# Shaping a minibinder against a MarR family regulator

A histidine sits at the heart of this binding site, on a helix of a MarR family transcriptional regulator from Pseudomonadota. Around it lie leucines, glutamates and several arginines.

Target sequence: MDERLSRKPMPPMAGRPPPADFYEPTSYNPSDSVGYLMRRIMSLVALAVERELESTGLTHAQWIPLFKLAVHPGGATVAELARLCELDAGAMTRLLDRLEAKGLCQRERSSEDRRVVRLALTPQGKAVAEQIPVALSRVQNAYLAGFSREEWLLLKSFLARILDNAQQGCAGKKNP

Starting minibinder, 76 residues: MSEEAKELIEILEEFKKLAEEELEANGGDDEEAEDAADVFESWINRAKNGDFSERLIINAFNFMFWFLELLEERRQ

The predicted pose of the binder on its target:
């Protein structure tokens, strides 16, 4: 018996709904699954945001740390940005060097502790970063064309319920 | 090293190679491909050191899918 397969799923606990039965192995169609649709939407949104930001000269990897800096008062260290972007310090340094070369951010010593170096947006970097929420809003509004406000709110509520179910059922991390 | 880590590293190495090939195909003047290669290498190094989180794995797969869509769009 394979050790990975020795564990059996727990039955639904009191206060939780039982699993749905919408997907059946004999008729499973990957292109119509909710999971497939969400993945495709995420990928296409990312490309559309990149296209909306094309005039800024930002790459996909570059706009994320720039946006993190814009919403992080007082700037951030390389280590803080690397953690926020899930990158190692070396990769983050190279991305930040490219942003600095574009004049969008700069390194500044803390007035409170001169040993601390923080990345901060330049005035040009702030102006570019302000385009990011515009691009994000424009892309998502385009993909929601034809939806009513009520449908949009309901869709968000459905996605929140799916997220909650997924977090409770996530394998590999549970309290005993 | 876990089997899951080995599989993740293998996939990330292929994507890094794709990014490097794209950079070379554009004469070394492709900042998207250059940044992508750096990002994939970062995640390879973290995976080799056993430094995963669920959030990192999700971000890595989302980035890989974005990169595939980018390459597909460029071929059209």
């Amino acid at each position: 018996m394979d050790e990975r397969l020795s564990r059996k799923p727990m039955p639904p606990m009191a206060g939780r709904p039982p699993p749905a039965d919408f997907y059946e192995p004999t008729s499973y169609n990957p292109s119509d699954s909710v999971g497939y649709l969400m993945r495709r939407i995420m990928s296409l949104v990312a490309l559309a945001v990149e296209r909306e930001l094309e005039s800024t000269g930002l790459t996909h990897a570059q706009w994320i740390p720039l946006f993190k800096l814009a919403v992080h008062p007082g700037g951030a260290t390389v280590a803080e940005l690397a953690r926020l972007c899930e990158l190692d310090a070396g990769a983050m340094t190279r991305l930040l060097d490219r942003l600095e070369a574009k004049g969008l951010c700069q390194r500044e010593r803390s007035s409170e502790d001169r040993r601390v170096v923080r990345l901060a947006l330049t005035p040009q970097g702030k102006a570019v970063a302000e385009q990011i929420p515009v691009a994000l809003s424009r892309v998502q509004n385009a993909y929601l064309a034809g939806f009513s406000r009520e449908e949009w709110l309901l869709l968000k509520s459905f996605l929140a319920r799916i997220l909650d179910n997924a977090q409770q059922g996530c394998a590999g991390k549970k309290n005993p | 090293m876990s089997e899951e880590a080995k599989e993740l590293i293998e996939i990330l190495e292929e994507f890094k190679k794709l990014a490097e090939e794209e950079l070379e195909a554009n004469g070394g003047d492709d900042e998207e491909a250059e940044d992508a290669a750096d990002v994939f290498e970062s995640w390879i190094n973290r995976a080799k050191n056993g430094d995963f989180s669920e959030r990192l794995i999700i971000n890595a797969f989302n980035f890989m899918f974005w990169f595939l869509e980018l390459l597909e769009e460029r071929r059209q």

Every structure and every effect on binding here is a computed estimate, presumably reasonable but never measured.

The binder meets the site with its second and third helices. Helix 2 runs past the target's Thr59, Arg94, Arg98 and the loop from Glu86 to Asp88. Helix 3 covers the target's His60 and the stretch from Arg39 to Arg51. Each design edits the parent, meaning the best binder so far, and edited residues always belong to the binder.

## 1. Positions 32, 53, 65 and 70

With arginine in place of Glu32, lysine for Ser53, tyrosine for Phe65 and glutamine for Leu70, predicted binding comes out much weaker than for the parent.

Two edits look helpful locally. Glu32 sits near the target's Glu50, a like charge, and arginine makes this a salt bridge, though it gives up a hydrogen bond to the backbone of His60. Tyr65 adds a hydrogen bond to the target's Arg39. However, Gln70 only grazes the target's Leu47, where leucine rested snugly, and that lost hydrophobic contact may outweigh the gains. Lys53, in a loop, hardly reaches the target.

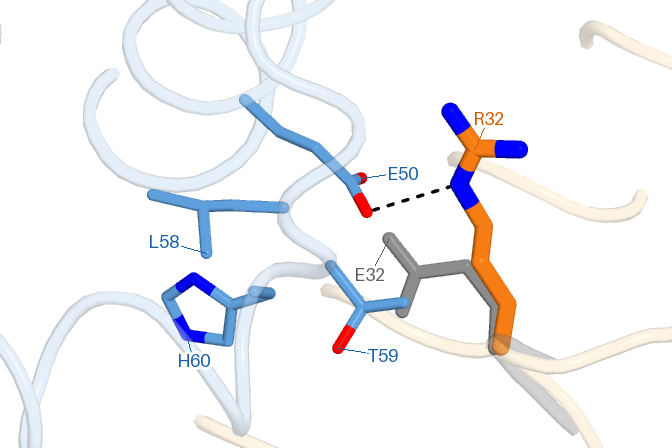
Arginine in place of Glu32 near the target's Glu50, Thr59 and His60, with the old side chain gray, the new one orange and target residues blue. Throughout, dashed lines are the polar contacts of just the one model drawn; the text counts only contacts that most of the models share.

## 2. Positions 35 and 42

If histidine replaces Asp35 and arginine replaces Ser42, the target is predicted to find the binder a far looser partner.

No reliable complex emerges, so we reason from the parent. Asp35 hydrogen-bonds to the target's Thr59 and Gln62 and forms a salt bridge with Arg98, while Ser42 hydrogen-bonds to the backbone of the target's Asp88. Both are small, and larger replacements probably cannot fit the same way.

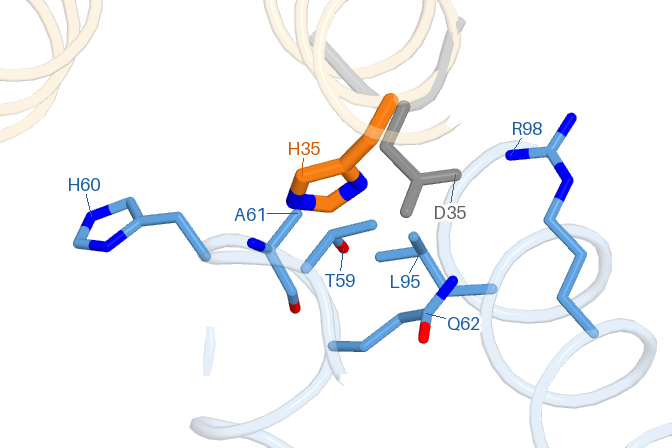
Histidine in place of Asp35, laid onto the parent's pose, among the target's Thr59, Gln62 and Arg98.

## 3. Positions 31, 32, 54 and 55

Against the target, leucine in place of Glu31, tryptophan for Glu32, valine for Glu54 and lysine for Arg55 make for a much worse binder in the prediction.

The binding mode is uncertain. In the parent, Glu31 pairs with the target's Lys102 and hydrogen-bonds to Gln62, and leucine can do neither. Tryptophan adds bulk beside the target's Thr59, and lysine may not reproduce the salt bridge from Arg55 to the target's Glu86. The binder's Glu54 had little contact to lose.

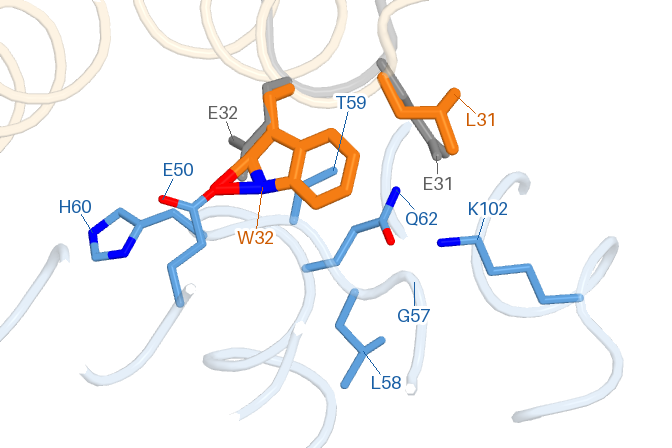
Leucine in place of Glu31 and tryptophan in place of Glu32, near the target's Glu50, Thr59, Gln62 and Lys102.

## 4. Positions 32, 59, 65 and 69

With histidine in place of Glu32, lysine for Asn59, tryptophan for Phe65 and methionine for Glu69, binding is presumably reduced.

His32 keeps contact with the target's Thr59 but loses the backbone hydrogen bond. Lys59 leans on the target's Glu86 without forming a salt bridge. Trp65 shifts from the target's Arg39 to Ser43, and Met69 gains the target's Leu47 but surrenders a salt bridge with Arg40. The added packing apparently fails to repay the lost polar bonds.

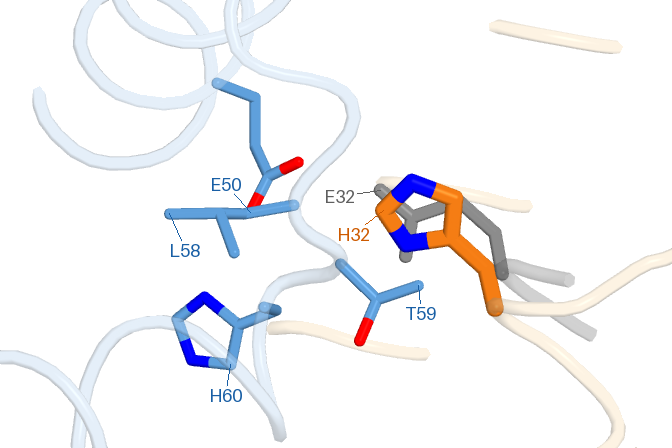
Histidine in place of Glu32, beside the target's Glu50, Thr59 and His60.

## 5. Positions 35 and 63

With leucine in place of Asp35 and serine for Phe63, modelled binding falls far below the parent's.

The binder finds no dependable placement. Leucine resembles aspartate in size and shape but offers nothing to the target's polar Thr59, Gln62 and Arg98. Serine removes the ring that lay against the target's His60. Either loss could be responsible.

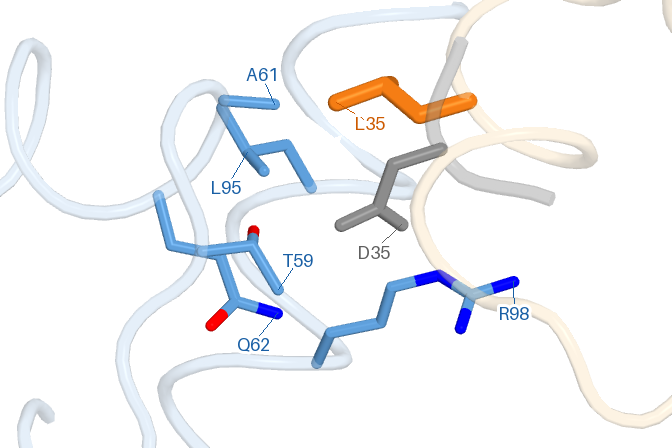
Leucine in place of Asp35, near the target's Thr59, Gln62, Leu95 and Arg98.

## 6. Positions 34, 42, 65 and 69

Given asparagine in place of Glu34, arginine for Ser42, serine for Phe65 and tyrosine for Glu69, the target is expected to hold the binder much more loosely.

No trustworthy pose is available. The edits remove the acids that paired with the target's Arg98 and Arg40, along with the ring against its Arg39. Arg42 also brings a long positive side chain near the target's Arg94. A poorer charge match is a plausible cause.

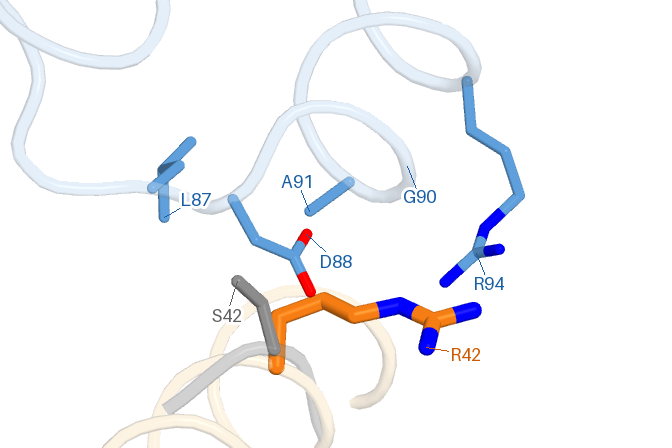
Arginine in place of Ser42, near the target's Leu87, Asp88 and Arg94.

## 7. Positions 31 and 69

Lysines in place of both Glu31 and Glu69 make for a far worse predicted binder.

These charge reversals break the salt bridges to the target's Lys102 and Arg40. Lys31 only brushes the target's Thr59, and Lys69 settles against its Leu47. The disturbance spreads: the binder's Trp66 loses its hydrogen bond to the target's Glu50 and its contacts with Ala46 and Leu47. Acids appear to suit at least one of these positions.

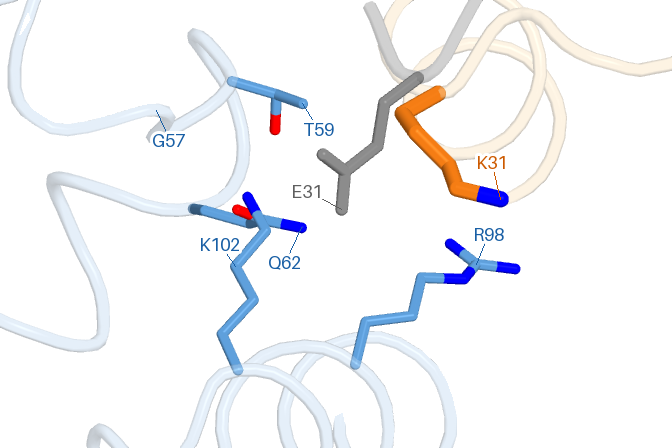
Lysine in place of Glu31, near the target's Thr59, Gln62 and Lys102.

## 8. Positions 32 and 73

With methionine in place of Glu32 and isoleucine for Glu73, binding is presumably greatly reduced.

Met32 rests against the target's Glu50 without repulsion, but loses the contacts with Thr59 and His60. Ile73 gives up a salt bridge with the target's Arg51 and scarcely reaches Leu47. Relieving a like charge seems too little when no polar bond replaces those lost.

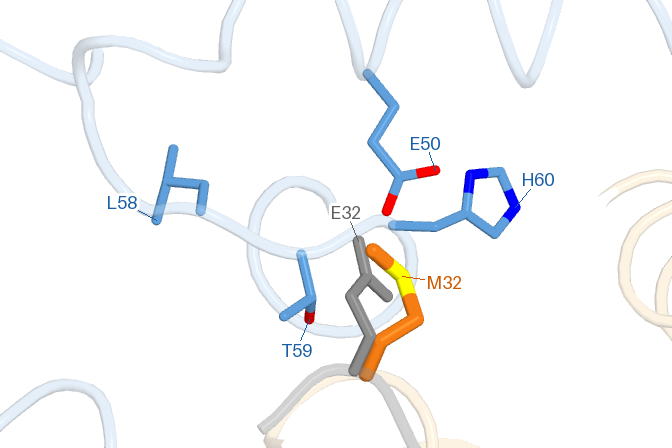
Methionine in place of Glu32, near the target's Glu50, Thr59 and His60.

## 9. Positions 10, 32, 46 and 66

With lysines in place of Glu10 and Glu32, glutamine for Arg46 and tyrosine for Trp66, predicted binding comes out stronger than for the parent.

Lys32 forms salt bridges with the target's Glu50 and Glu54 while staying against Thr59. Gln46 preserves a hydrogen bond to the backbone of the target's Glu86 and adds contact with Leu87. Tyr66 does what tryptophan did, lying against the target's Ala46, Leu47 and His60 and hydrogen-bonding to Glu50. Lys10, on helix 1, makes no lasting contact.

Turning repulsion into attraction is an appealing explanation, but Arg32 also did that in design 1, so the accompanying edits may matter. All four edits pass into the new parent.

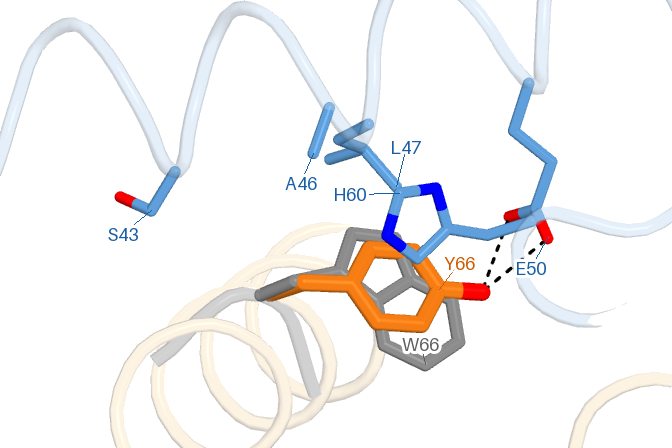
Tyrosine in place of Trp66, among the target's Ala46, Leu47, Glu50 and His60.

## 10. Positions 38 and 70

If tyrosines replace Asp38 and Leu70, the target is predicted to find this a much looser partner.

Tyr38 still touches the target's Arg94 but loses aspartate's salt bridges to Arg94 and Arg98. Tyr70 keeps contact with the target's Leu47. Elsewhere, the binder's Glu31 gains a bridge to the target's Arg98, while Lys32 loses its bridge to the target's Glu54. The large rings may shift how the helices sit.

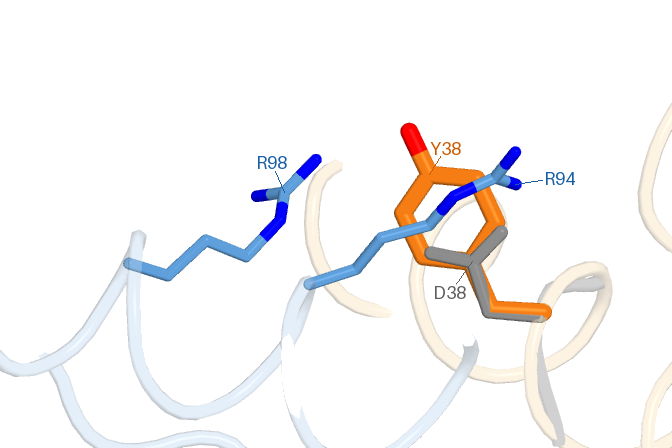
Tyrosine in place of Asp38, beside the target's Arg94 and Arg98.

## 11. Positions 31, 34, 42 and 65

Alanine in place of Glu31, leucine for Glu34, threonine for Ser42 and leucine for Phe65 make for a much poorer binder in the model.

No convincing complex forms. Two acids that paired with the target's Lys102 and Arg98 disappear together, which is a likely cause. Threonine keeps a hydroxyl and Leu65 stays hydrophobic, but neither milder edit can be judged in this company.

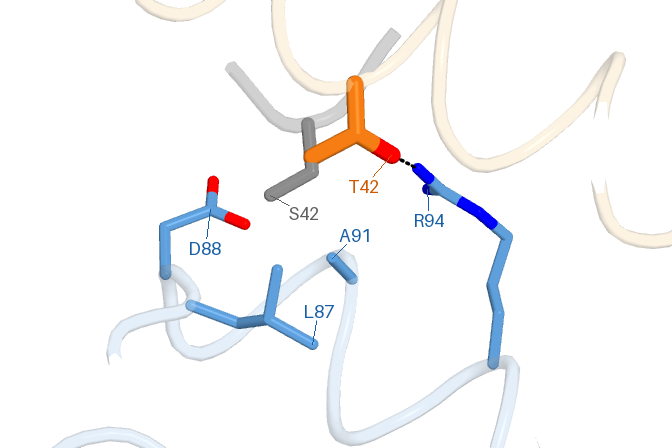
Threonine in place of Ser42, near the target's Leu87, Asp88 and Ala91.

## 12. Positions 34 and 65

With aspartate in place of Glu34 and valine for Phe65, binding is presumably sharply reduced.

The shorter Asp34 retains the salt bridge to the target's Arg98. Val65 leaves the target's Arg39 for Ser43, and the binder's Gln46 and Glu73 lose contact with the target's Leu87 and Leu47, respectively. These modest shifts do not readily explain so large a drop.

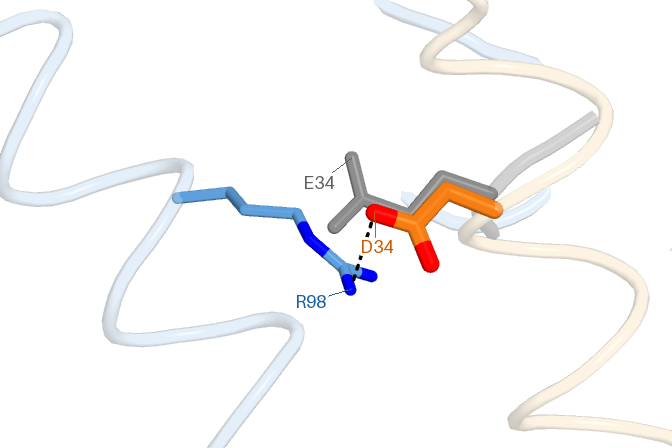
Aspartate in place of Glu34, beside the target's Arg98.

## 13. Positions 38 and 65

With threonine in place of Asp38 and aspartate for Phe65, computed binding comes out stronger than for the parent.

Asp65 forms a salt bridge with the target's Arg39, which phenylalanine merely leaned against. Thr38 gives up its predecessor's salt bridges but hydrogen-bonds to the target's Arg98 and nestles against Ala91 and Arg94. Compared with design 10, this suggests that a compact fit matters more than charge at position 38. The binder's Gln46 also moves its hydrogen bond to the backbone of the target's Asp88. The two edits cannot be credited separately, and both are carried forward.

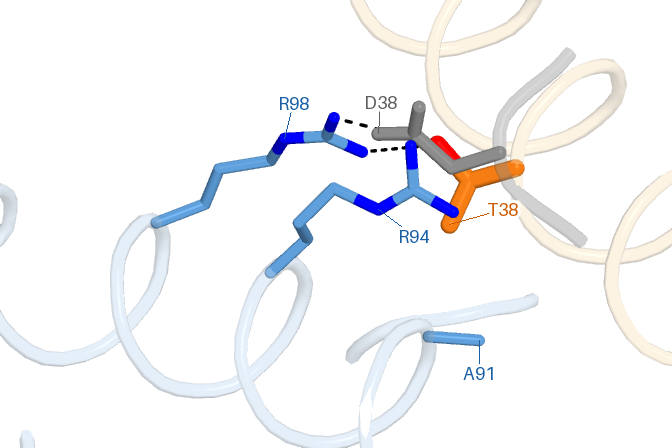
Threonine in place of Asp38, among the target's Ala91, Arg94 and Arg98.

## 14. Positions 47 and 72

If valine replaces Ala47 and lysine replaces Glu72, the target is expected to find the binder an essentially unchanged partner.

Neither original residue has a stable contact with the target, and Val47 gains none. Lys72 comes near the target's Arg40, but this like charge seems to cost little at the edge of the interface. The parent stays as it is.

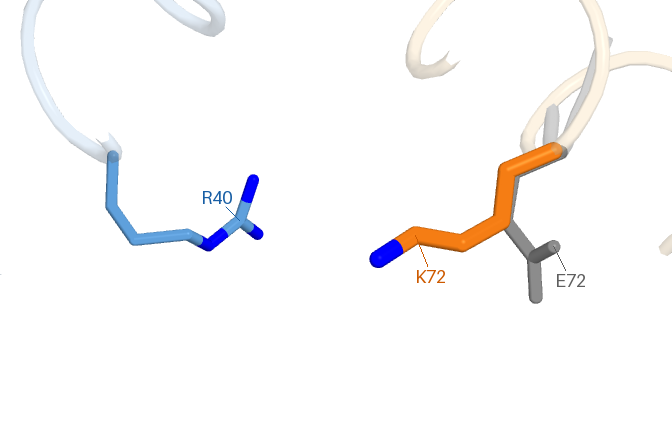
Lysine in place of Glu72, near the target's Arg40.

## 15. Positions 32, 46, 63 and 66

Arginine in place of Lys32, threonine for Gln46, tryptophan for Phe63 and isoleucine for Tyr66 make for a far worse predicted binder.

Arg32 and Trp63 keep their predecessors' contacts. The shorter Thr46 loses the hydrogen bond to the target's Asp88 backbone and the contact with Leu87. Ile66 cannot hydrogen-bond to the target's Glu50 and no longer covers Leu47, from which the binder's Leu70 also lifts away. The edits at 46 and 66 are therefore the likelier causes.

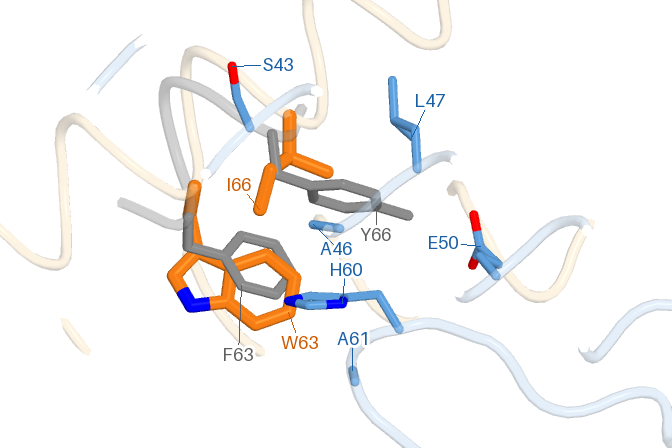
Isoleucine in place of Tyr66 and tryptophan in place of Phe63, near the target's Leu47, Glu50, His60 and Ala61.

## What this target wants

Design 13 is the best overall, with a confidently modelled interface and predicted binding far stronger than at the start. It carries Lys10, Lys32, Thr38, Gln46, Asp65 and Tyr66.

Its sequence: MSEEAKELIKILEEFKKLAEEELEANGGDDEKAEDAATVFESWINQAKNGDFSERLIINAFNFMDYFLELLEERRQ

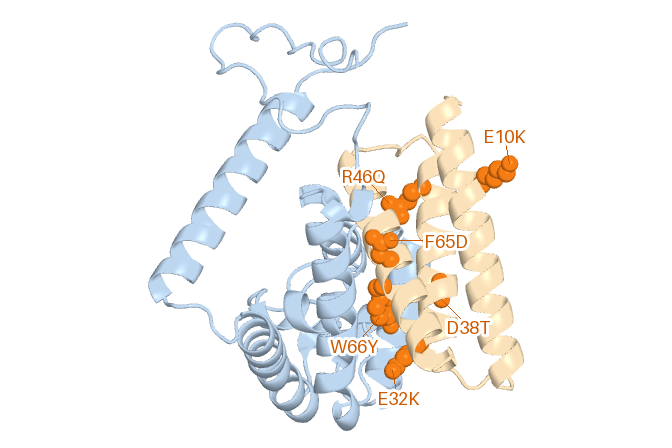
The whole final complex, with the target pale blue, the binder pale orange and the side chains that differ from the start as orange spheres.

Since edits always come in groups, preferences at single positions remain inferences. On helix 2, the predictions favor Glu31, Glu34 and Asp35 facing the target's Lys102 and Arg98, with Asp35 also bonding to Thr59 and Gln62. They favor lysine at 32, opposite the target's Glu50, and compact polar residues at 38 and 42. The target's Glu86 to Asp88 loop is well served by the binder's Ser42, Trp43, Gln46 and Arg55.

On helix 3, they favor acids at 65, 69 and 73, matched to the target's Arg39, Arg40 and Arg51. Phe63, a hydrogen-bonding aromatic at 66 and Leu70 cover the target's His60 and Leu47.

The predictions argue against trading salt bridges for hydrophobic contact, reversing the paired acids, crowding positions 35, 38 and 42, or stripping away the rings around the target's histidine.